The target is a putative DNA-binding protein from Nocardiaceae.

Target sequence: MEAACKPVDQQEWVRILRRVRMTPGTKYLGLMMSTYANFDGTRVFPGVKKLALVMCVSEKTVKRALRELRDAGMVERVKQGNRHNGDADEYRLTVPADLLDRPMLDPEEEHMSEGH

Starting minibinder sequence: MTEEERLEKIWSNFRQIRELYKKLIRKEGDKKETERQIEELEREIRELDPNGSEISREEFMFMGIFYRKFVAQ

A model of the two together, with the target as the first chain:
């Protein structure tokens, strides 16, 4: 209906990702993808093979985590790659409209963990 | 006011602010009134936590991301 997603810059996105509760593998992929992003959150195209290599995981693991990020509205494919030419898919970083409704670590929880 | 009461008021107000932002994003209720309520709750927090020791400026800037993307466009 309105699974609206809006572009965000790289720093904003990393702050969002830090607070969203998700599986370790998907968060790891998110953090790694952010290292390839322009400041404005665009031009993320390292490719599945390169991501698997630098993350020390299988391509299957990368594809699963990437699907989860796409389904979550946290990345959007803006250009389909071409395997024949070796062109990777290109992504941009986004934030979904319903993010605050999802399981997130809130400041009160962070405050309590700092006090242990 | 006790320190415990101060902390509870700060966090209670912040949780209310979060719920009000959800309301704005969903376009529920009167936008101007909701924004006024957020401003009042933020003002109360600034009075109780003037140095940002409990809720940092970064947390308010985090909420600002959602306002800019989904409310103010």
């Amino acid at each position: 209906m309105e699974a609206a997603c809006k572009p965000v810059d790289q720093q904003e996105w990393v702050r969002i990702l830090r607070r969203v509760r998700m599986t370790p593998g998907t968060k790891y992929l998110g953090l790694m993808m952010s290292t390839y992003a322009n400041f404005d959150g665009t031009r993320v195209f390292p490719g599945v093979k390169k991501l698997a290599l630098v993350m020390c995981v299988s391509e299957k693991t990368v594809k699963r985590a990437l699907r989860e990020l796409r389904d979550a509205g946290m990345v959007e494919r803006v250009k389909q790659g071409n395997r024949h030419n070796g062109d990777a898919d290109e992504y941009r970083l986004t934030v979904p409209a319903d993010l605050l409704d999802r399981p997130m670590l809130d400041p009160e929880e962070e405050h309590m963990s700092e006090g242990h | 006011m006790t320190e415990e009461e101060r902390l509870e008021k700060i966090w209670s107000n912040f949780r209310q602010i979060r719920e009000l932002y959800k309301k704005l994003i969903r376009k529920e209720g009167d936008k101007k009134e909701t924004e006024r309520q957020i401003e009042e709750l933020e003002r109360e927090i600034r009075e109780l936590d003037p140095n940002g020791s409990e809720i940092s400026r970064e947390e308010f800037m985090f909420m600002g991301i959602f306002y800019r993307k989904f409310v103010a466009q």

Every structure and every effect on binding described here is computed rather than measured.

## Lysine at 11, aspartate at 70

Which way does binding move when the starting binder, our first baseline, takes W to K at position 11 and F to D at position 70? Sharply downward, the prediction says.

In the baseline, binder W11 lies against target P107, E108 and H111, while binder F70 covers target K6, V95, P96 and A97. With both rings exchanged for charged groups, the candidate cannot be placed reliably on the target. Lost nonpolar contact is a likely cause, though the blame cannot be divided between the substitutions.

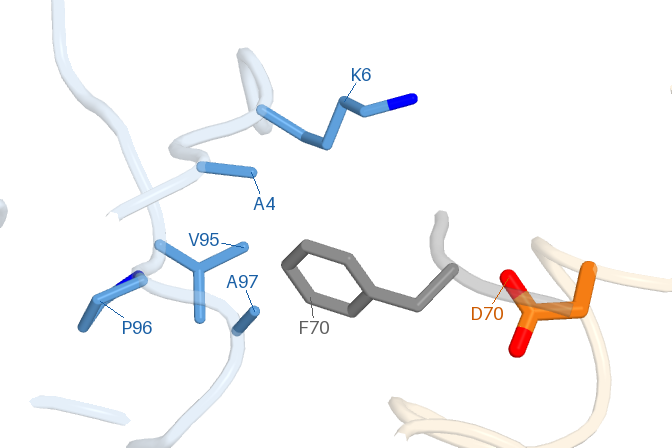
F to D at position 70, laid onto the baseline's pose, with the old side chain gray, the new one orange, and target K6, V95, P96 and A97 blue. The close-ups each come from a single predicted structure, whose polar contacts are dashed; the text goes by what most predictions agree on, which may be fewer bonds.

## Histidine at 63, tryptophan at 70

What should we expect from M to H at position 63 together with F to W at position 70? Essentially no change in predicted binding, so the baseline stays.

Binder M63 only grazes target L100, and H63 finds no lasting partner. Binder W70 keeps target K6, P96 and A97, and trades V95 for A4 and C5. This patch seems able to accept another aromatic ring, although the two substitutions could be offsetting each other.

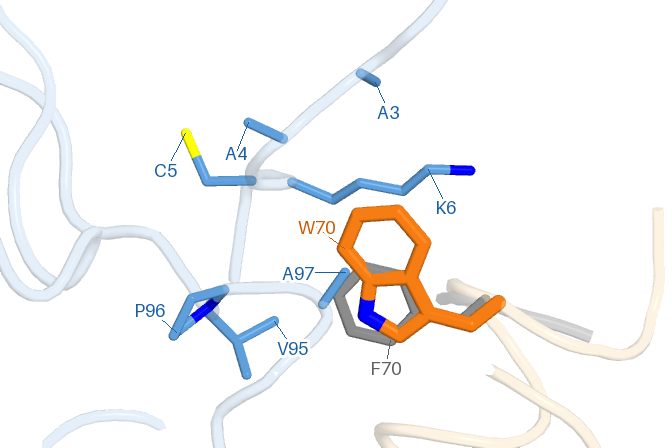
F to W at position 70, among target A4, C5, K6, V95, P96 and A97.

## Lysine at 26

Is binding preserved, improved or reduced by R to K at position 26? It is predicted to be preserved, and the baseline keeps its arginine.

Both side chains form a salt bridge with target D101, which suggests that a positive charge on a long, flexible arm is enough here.

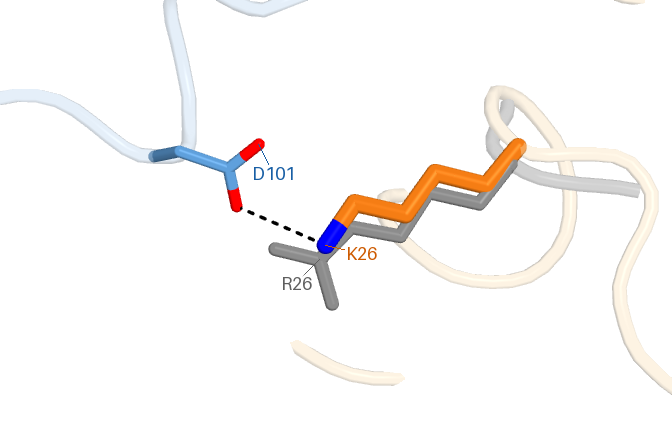
R to K at position 26, beside target D101.

## Leucine at 26, histidine at 68

Where does binding go with R to L at position 26 and R to H at position 68? Downward, in the model.

Binder R26 normally pairs with target D101, and binder R68 with target E12. Leucine has no charge and histidine is mostly neutral, so neither is a natural partner for a carboxylate. The candidate has no dependable docked position, plausibly for want of those salt bridges, but neither loss is tested alone.

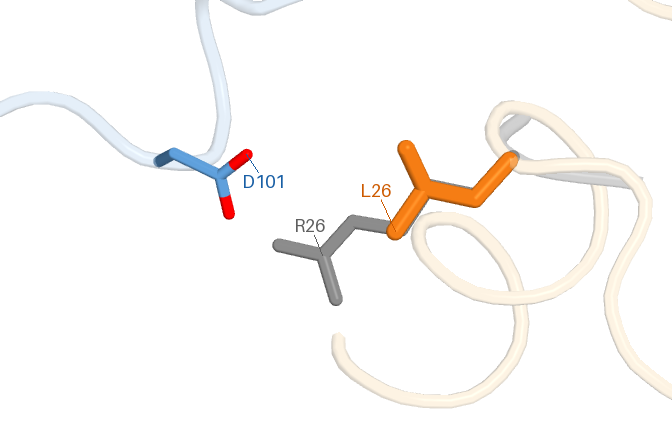
R to L at position 26, with target D101.

## Aspartate at 59

In short, what does E to D at position 59 do? It is expected to leave binding about the same, and it is not carried forward.

Binder D59 is one carbon shorter than E59 but keeps the same company: a salt bridge to target R19, contact with P107, and the like charge of E110 nearby. Either acid appears to bring a similar mix of attraction and repulsion.

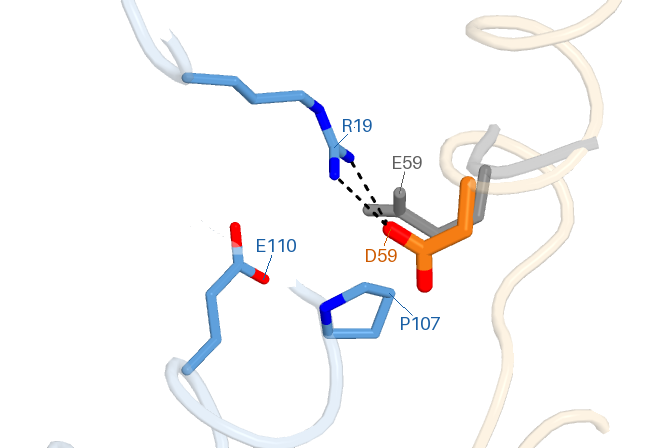
E to D at position 59, near target R19, P107 and E110.

## Tryptophan at 59, glutamate at 70

Does binding hold, rise or fall after E to W at position 59 and F to E at position 70? It is predicted to fall.

A bulky ring replaces the binder's acidic partner for target R19, and a carboxylate replaces the ring lying on target V95, P96 and A97. No trustworthy arrangement emerges for the complex. Burying a charge on that nonpolar patch is probably costly, though the tryptophan may contribute too.

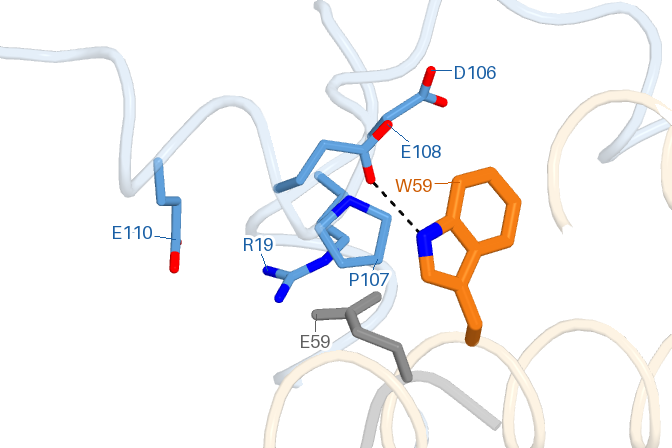
E to W at position 59, with target R19, P107 and E110.

## Tyrosine at 22

In which direction does K to Y at position 22 push binding? Down, according to the prediction.

Binder K22 rests against target L100, a reminder that lysine's carbon chain can serve as a nonpolar surface. Tyrosine is broader and stiffer and may not fit the same space, but the candidate's placement is too uncertain to confirm that.

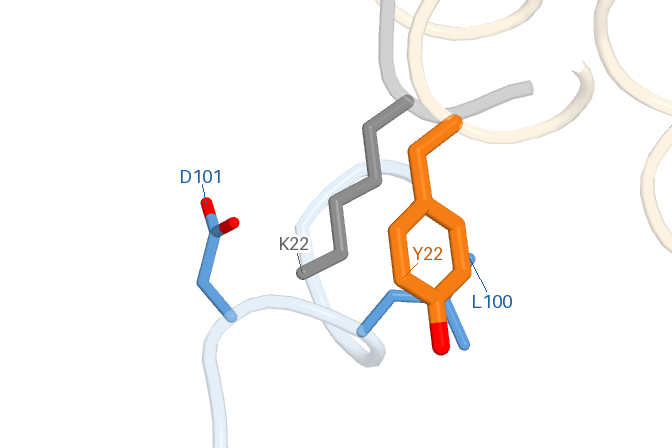
K to Y at position 22, with target L100 and D101.

## Histidine at 66

What is the likely effect of F to H at position 66? It is expected to weaken binding.

Binder F66 nestles among target V95, L99 and L100, a thoroughly hydrophobic cluster. Histidine still offers a ring, but a smaller one whose nitrogens need hydrogen bonds that these side chains cannot supply. That mismatch may be why the candidate finds no convincing fit.

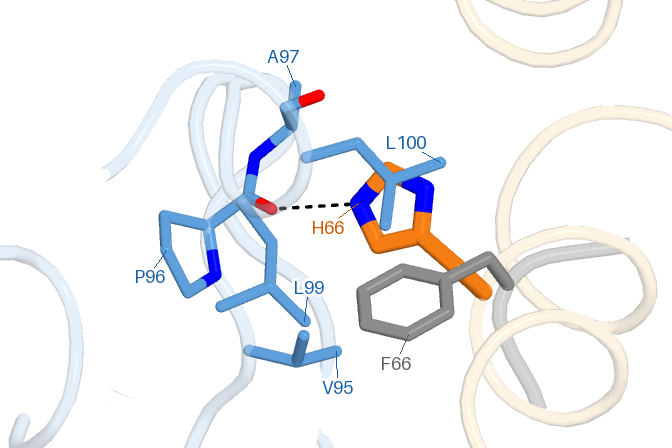
F to H at position 66, with target V95, L99 and L100.

## Tryptophan at 25

Is binding maintained, strengthened or weakened by I to W at position 25? Weakened, by the model's estimate.

Binder I25, on the first helix, sits against the small target residue A97. With tryptophan there, it is no longer clear how the binder docks. One reasonable reading is that the proteins approach too closely at this spot for a double ring.

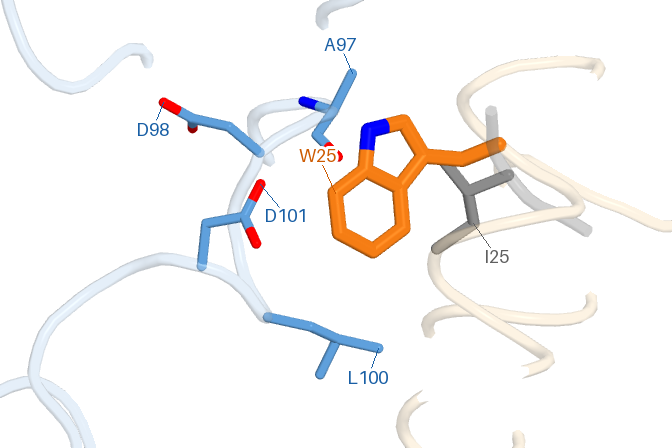
I to W at position 25, with target A97, D98, L100 and D101.

## Threonine at 62

Which way does binding shift with F to T at position 62? Upward in the prediction, and this candidate becomes the baseline.

Binder F62, on the third helix, presses against target I16, R19 and M104, whereas T62 only brushes target R15, I16 and R19. Its neighbors adjust: binder E58 gives up a salt bridge to target R15 and gains one to target R19, and binder E59 settles against that same R19. The ring may have been crowding the interface, so that a smaller residue lets the surrounding helix sit better.

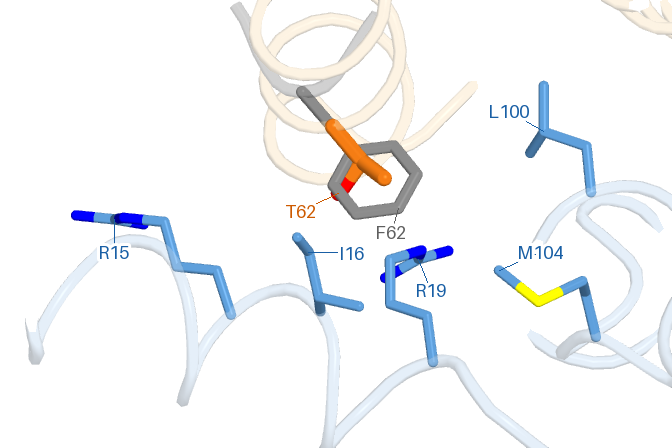
F to T at position 62, facing target R15, I16, R19 and M104.

## Tyrosine at 63

With T62 in place, what should M to Y at position 63 do? It is expected to diminish binding, so methionine stays.

Both residues lean on target L100. Elsewhere, binder R18 gains contact with target M104 and a salt bridge to target D106, while binder R15 loses its own bridge to D106. These exchanges do not clearly explain the decline.

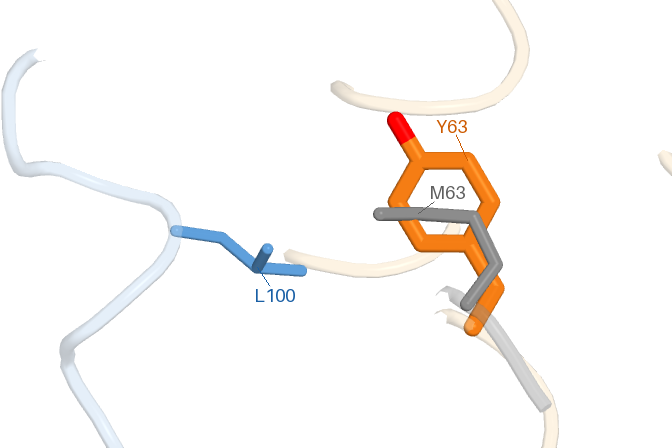
M to Y at position 63, beside target L100.

## Histidine at 65

Is binding preserved, improved or reduced following I to H at position 65? Greatly reduced, the model predicts.

In the baseline, binder I65 lies across E12 and I16, a turn apart on a target helix. The histidine candidate has no well-defined position on the target. A flat, polar ring is probably a poor stand-in for a branched hydrocarbon against that surface.

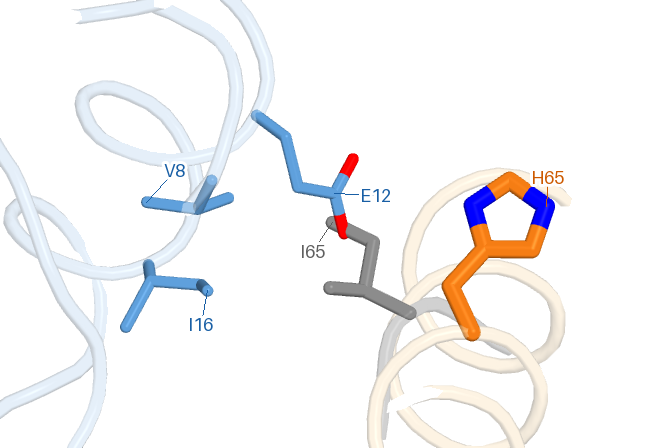
I to H at position 65, with target V8, E12 and I16.

## Leucine at 69

Where does K to L at position 69 take binding? Higher, as computed, and L69 joins T62 in the baseline.

Binder K69 touches target K6 and V8 and donates a hydrogen bond to the backbone of P7. Leucine gives up that bond and V8, keeps target K6, and reaches V95. It plausibly extends the hydrophobic surface of binder F66 and F70, while removing a positive charge from beside a target lysine.

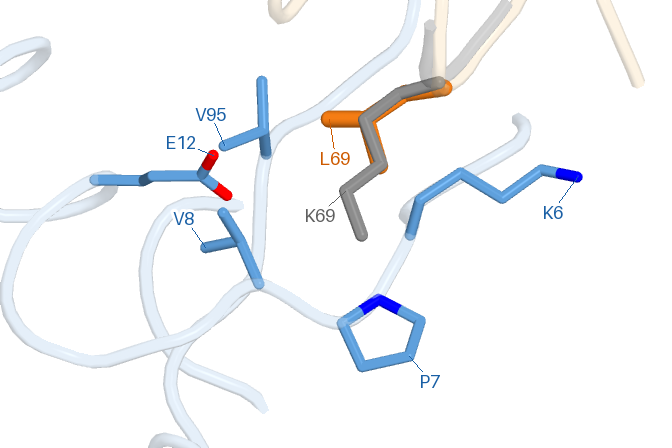
K to L at position 69, among target K6, P7, V8 and V95.

## Phenylalanine at 62

What is the expected effect of T to F at position 62, restoring the starting residue? Much weaker predicted binding, so threonine remains.

The ring regains its contacts with target I16, R19 and M104. Meanwhile, binder R18 shifts its hydrogen bond from the backbone of target L105 to that of L100, and replaces binder R15 as a partner for target D106. Threonine is now preferred in two backgrounds, which supports the crowding interpretation: touching more of the target need not mean fitting it better.

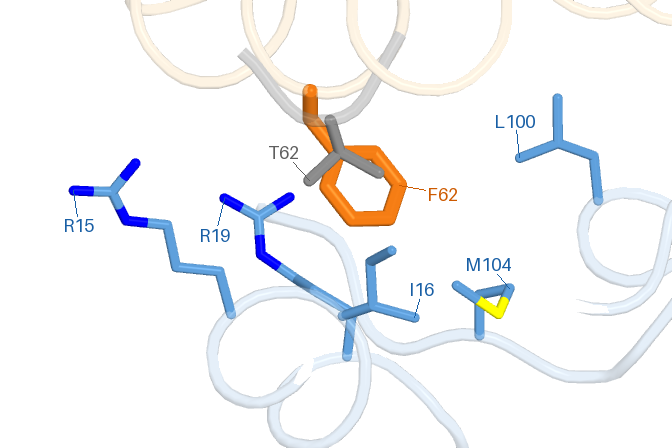
T to F at position 62, facing target R15, I16, R19 and M104.

## Glutamate at 18

Does binding hold, rise or fall with R to E at position 18 of the binder? It is predicted to fall steeply.

Binder R18 donates a hydrogen bond to the backbone of target L105, which a charged glutamate cannot do. Binder E18 does form a salt bridge with target R19, but it also sits near the negative target D106, and binder R15 loses its bridge to that aspartate. The new ion pair apparently cannot make up for the disruption.

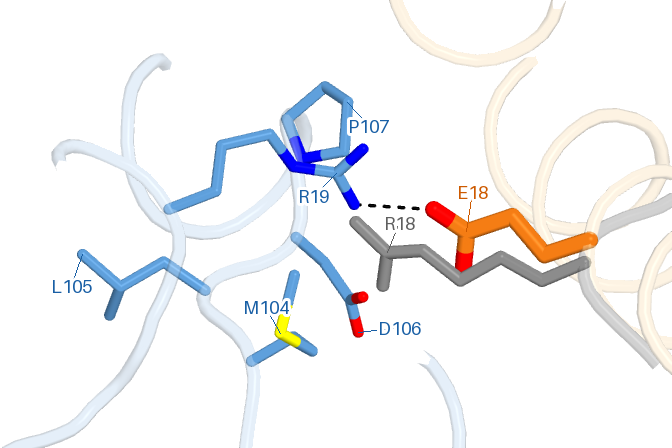
R to E at position 18, near target R19, L105 and D106.

## Tyrosine at 63 alongside L69

Which way does M to Y at position 63 move binding now that the baseline carries L69? Downward again, in the prediction.

Tyrosine still meets target L100, as methionine does. Binder R18 leaves the backbone of target L105 for those of L100 and R102, and touches target M104. However, binder W11 loses target P107, and binder R15 loses target D106. Those losses on the first helix may outweigh the gains.

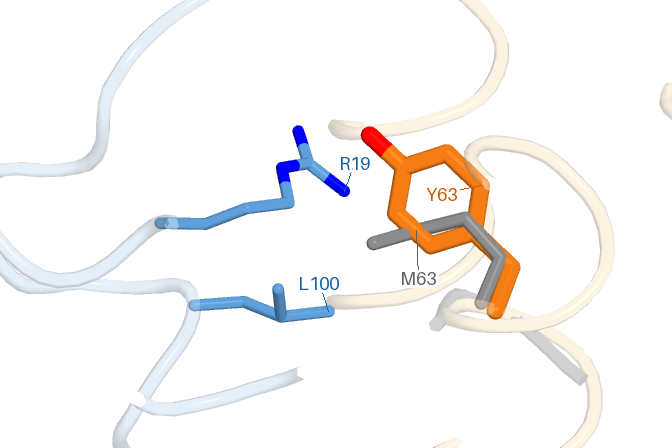
M to Y at position 63, with target R19 and L100.

## Leucine at 59, tyrosine at 63

What should we expect from E to L at position 59 combined with M to Y at position 63? Stronger predicted binding, and both substitutions enter the baseline.

Binder L59 gives up the salt bridge to target R19 but lies against R19 and P107, and it puts no negative charge near target E110. Binder Y63 stays on target L100, and binder R18 again reaches the backbones of target L100 and R102. This time, binder W11 and R15 keep their partners.

Since tyrosine alone sets the same baseline back, leucine is what turns the result around, perhaps by relieving repulsion while adding nonpolar contact. Leucine is not tested alone, so whether tyrosine helps in its company is unknown.

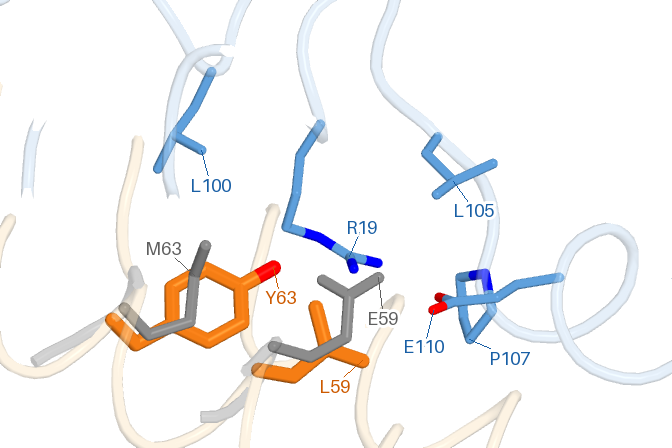
E to L at position 59 and M to Y at position 63, with target R19, L100, P107 and E110.

## The overall best design

The best design carries L59, T62, Y63 and L69. It has a confidently modelled interface and is predicted to bind far better than the start.

Its sequence: MTEEERLEKIWSNFRQIRELYKKLIRKEGDKKETERQIEELEREIRELDPNGSEISRELFMTYGIFYRLFVAQ

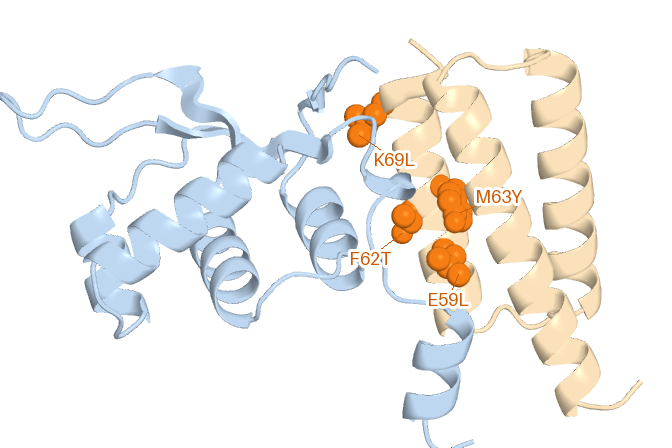
The whole final complex, with the target pale blue, the binder pale orange, and side chains that differ from the start as orange spheres.

## What this target wants

The predictions favor a largely nonpolar face on the binder's third helix: I65 against target E12 and I16, F66 against target V95, L99 and L100, and L69 and F70 around target K6 and V95. Histidine is disfavored at binder positions 65 and 66. Position 70 appears to suit an aromatic ring rather than an acid, although all the evidence there comes from paired substitutions.

Near target R19, the predictions favor a small threonine over phenylalanine at binder position 62, and leucine over glutamate at 59, at least alongside Y63. That tyrosine is best avoided while 59 remains glutamate. Large rings also fare poorly at binder positions 22 and 25, where lysine and isoleucine meet target L100 and A97. Binder W11 lies on target P107, E108 and H111, though its contribution is never isolated.

Around this core, the favored designs meet the target's acids with positive charges: binder R15 for target D106 and E108, arginine or lysine at 26 for target D101, and binder R68 for target E12. At binder position 18, the predictions favor an arginine that can donate hydrogen bonds to the target's backbone, and strongly disfavor a glutamate beside target D106.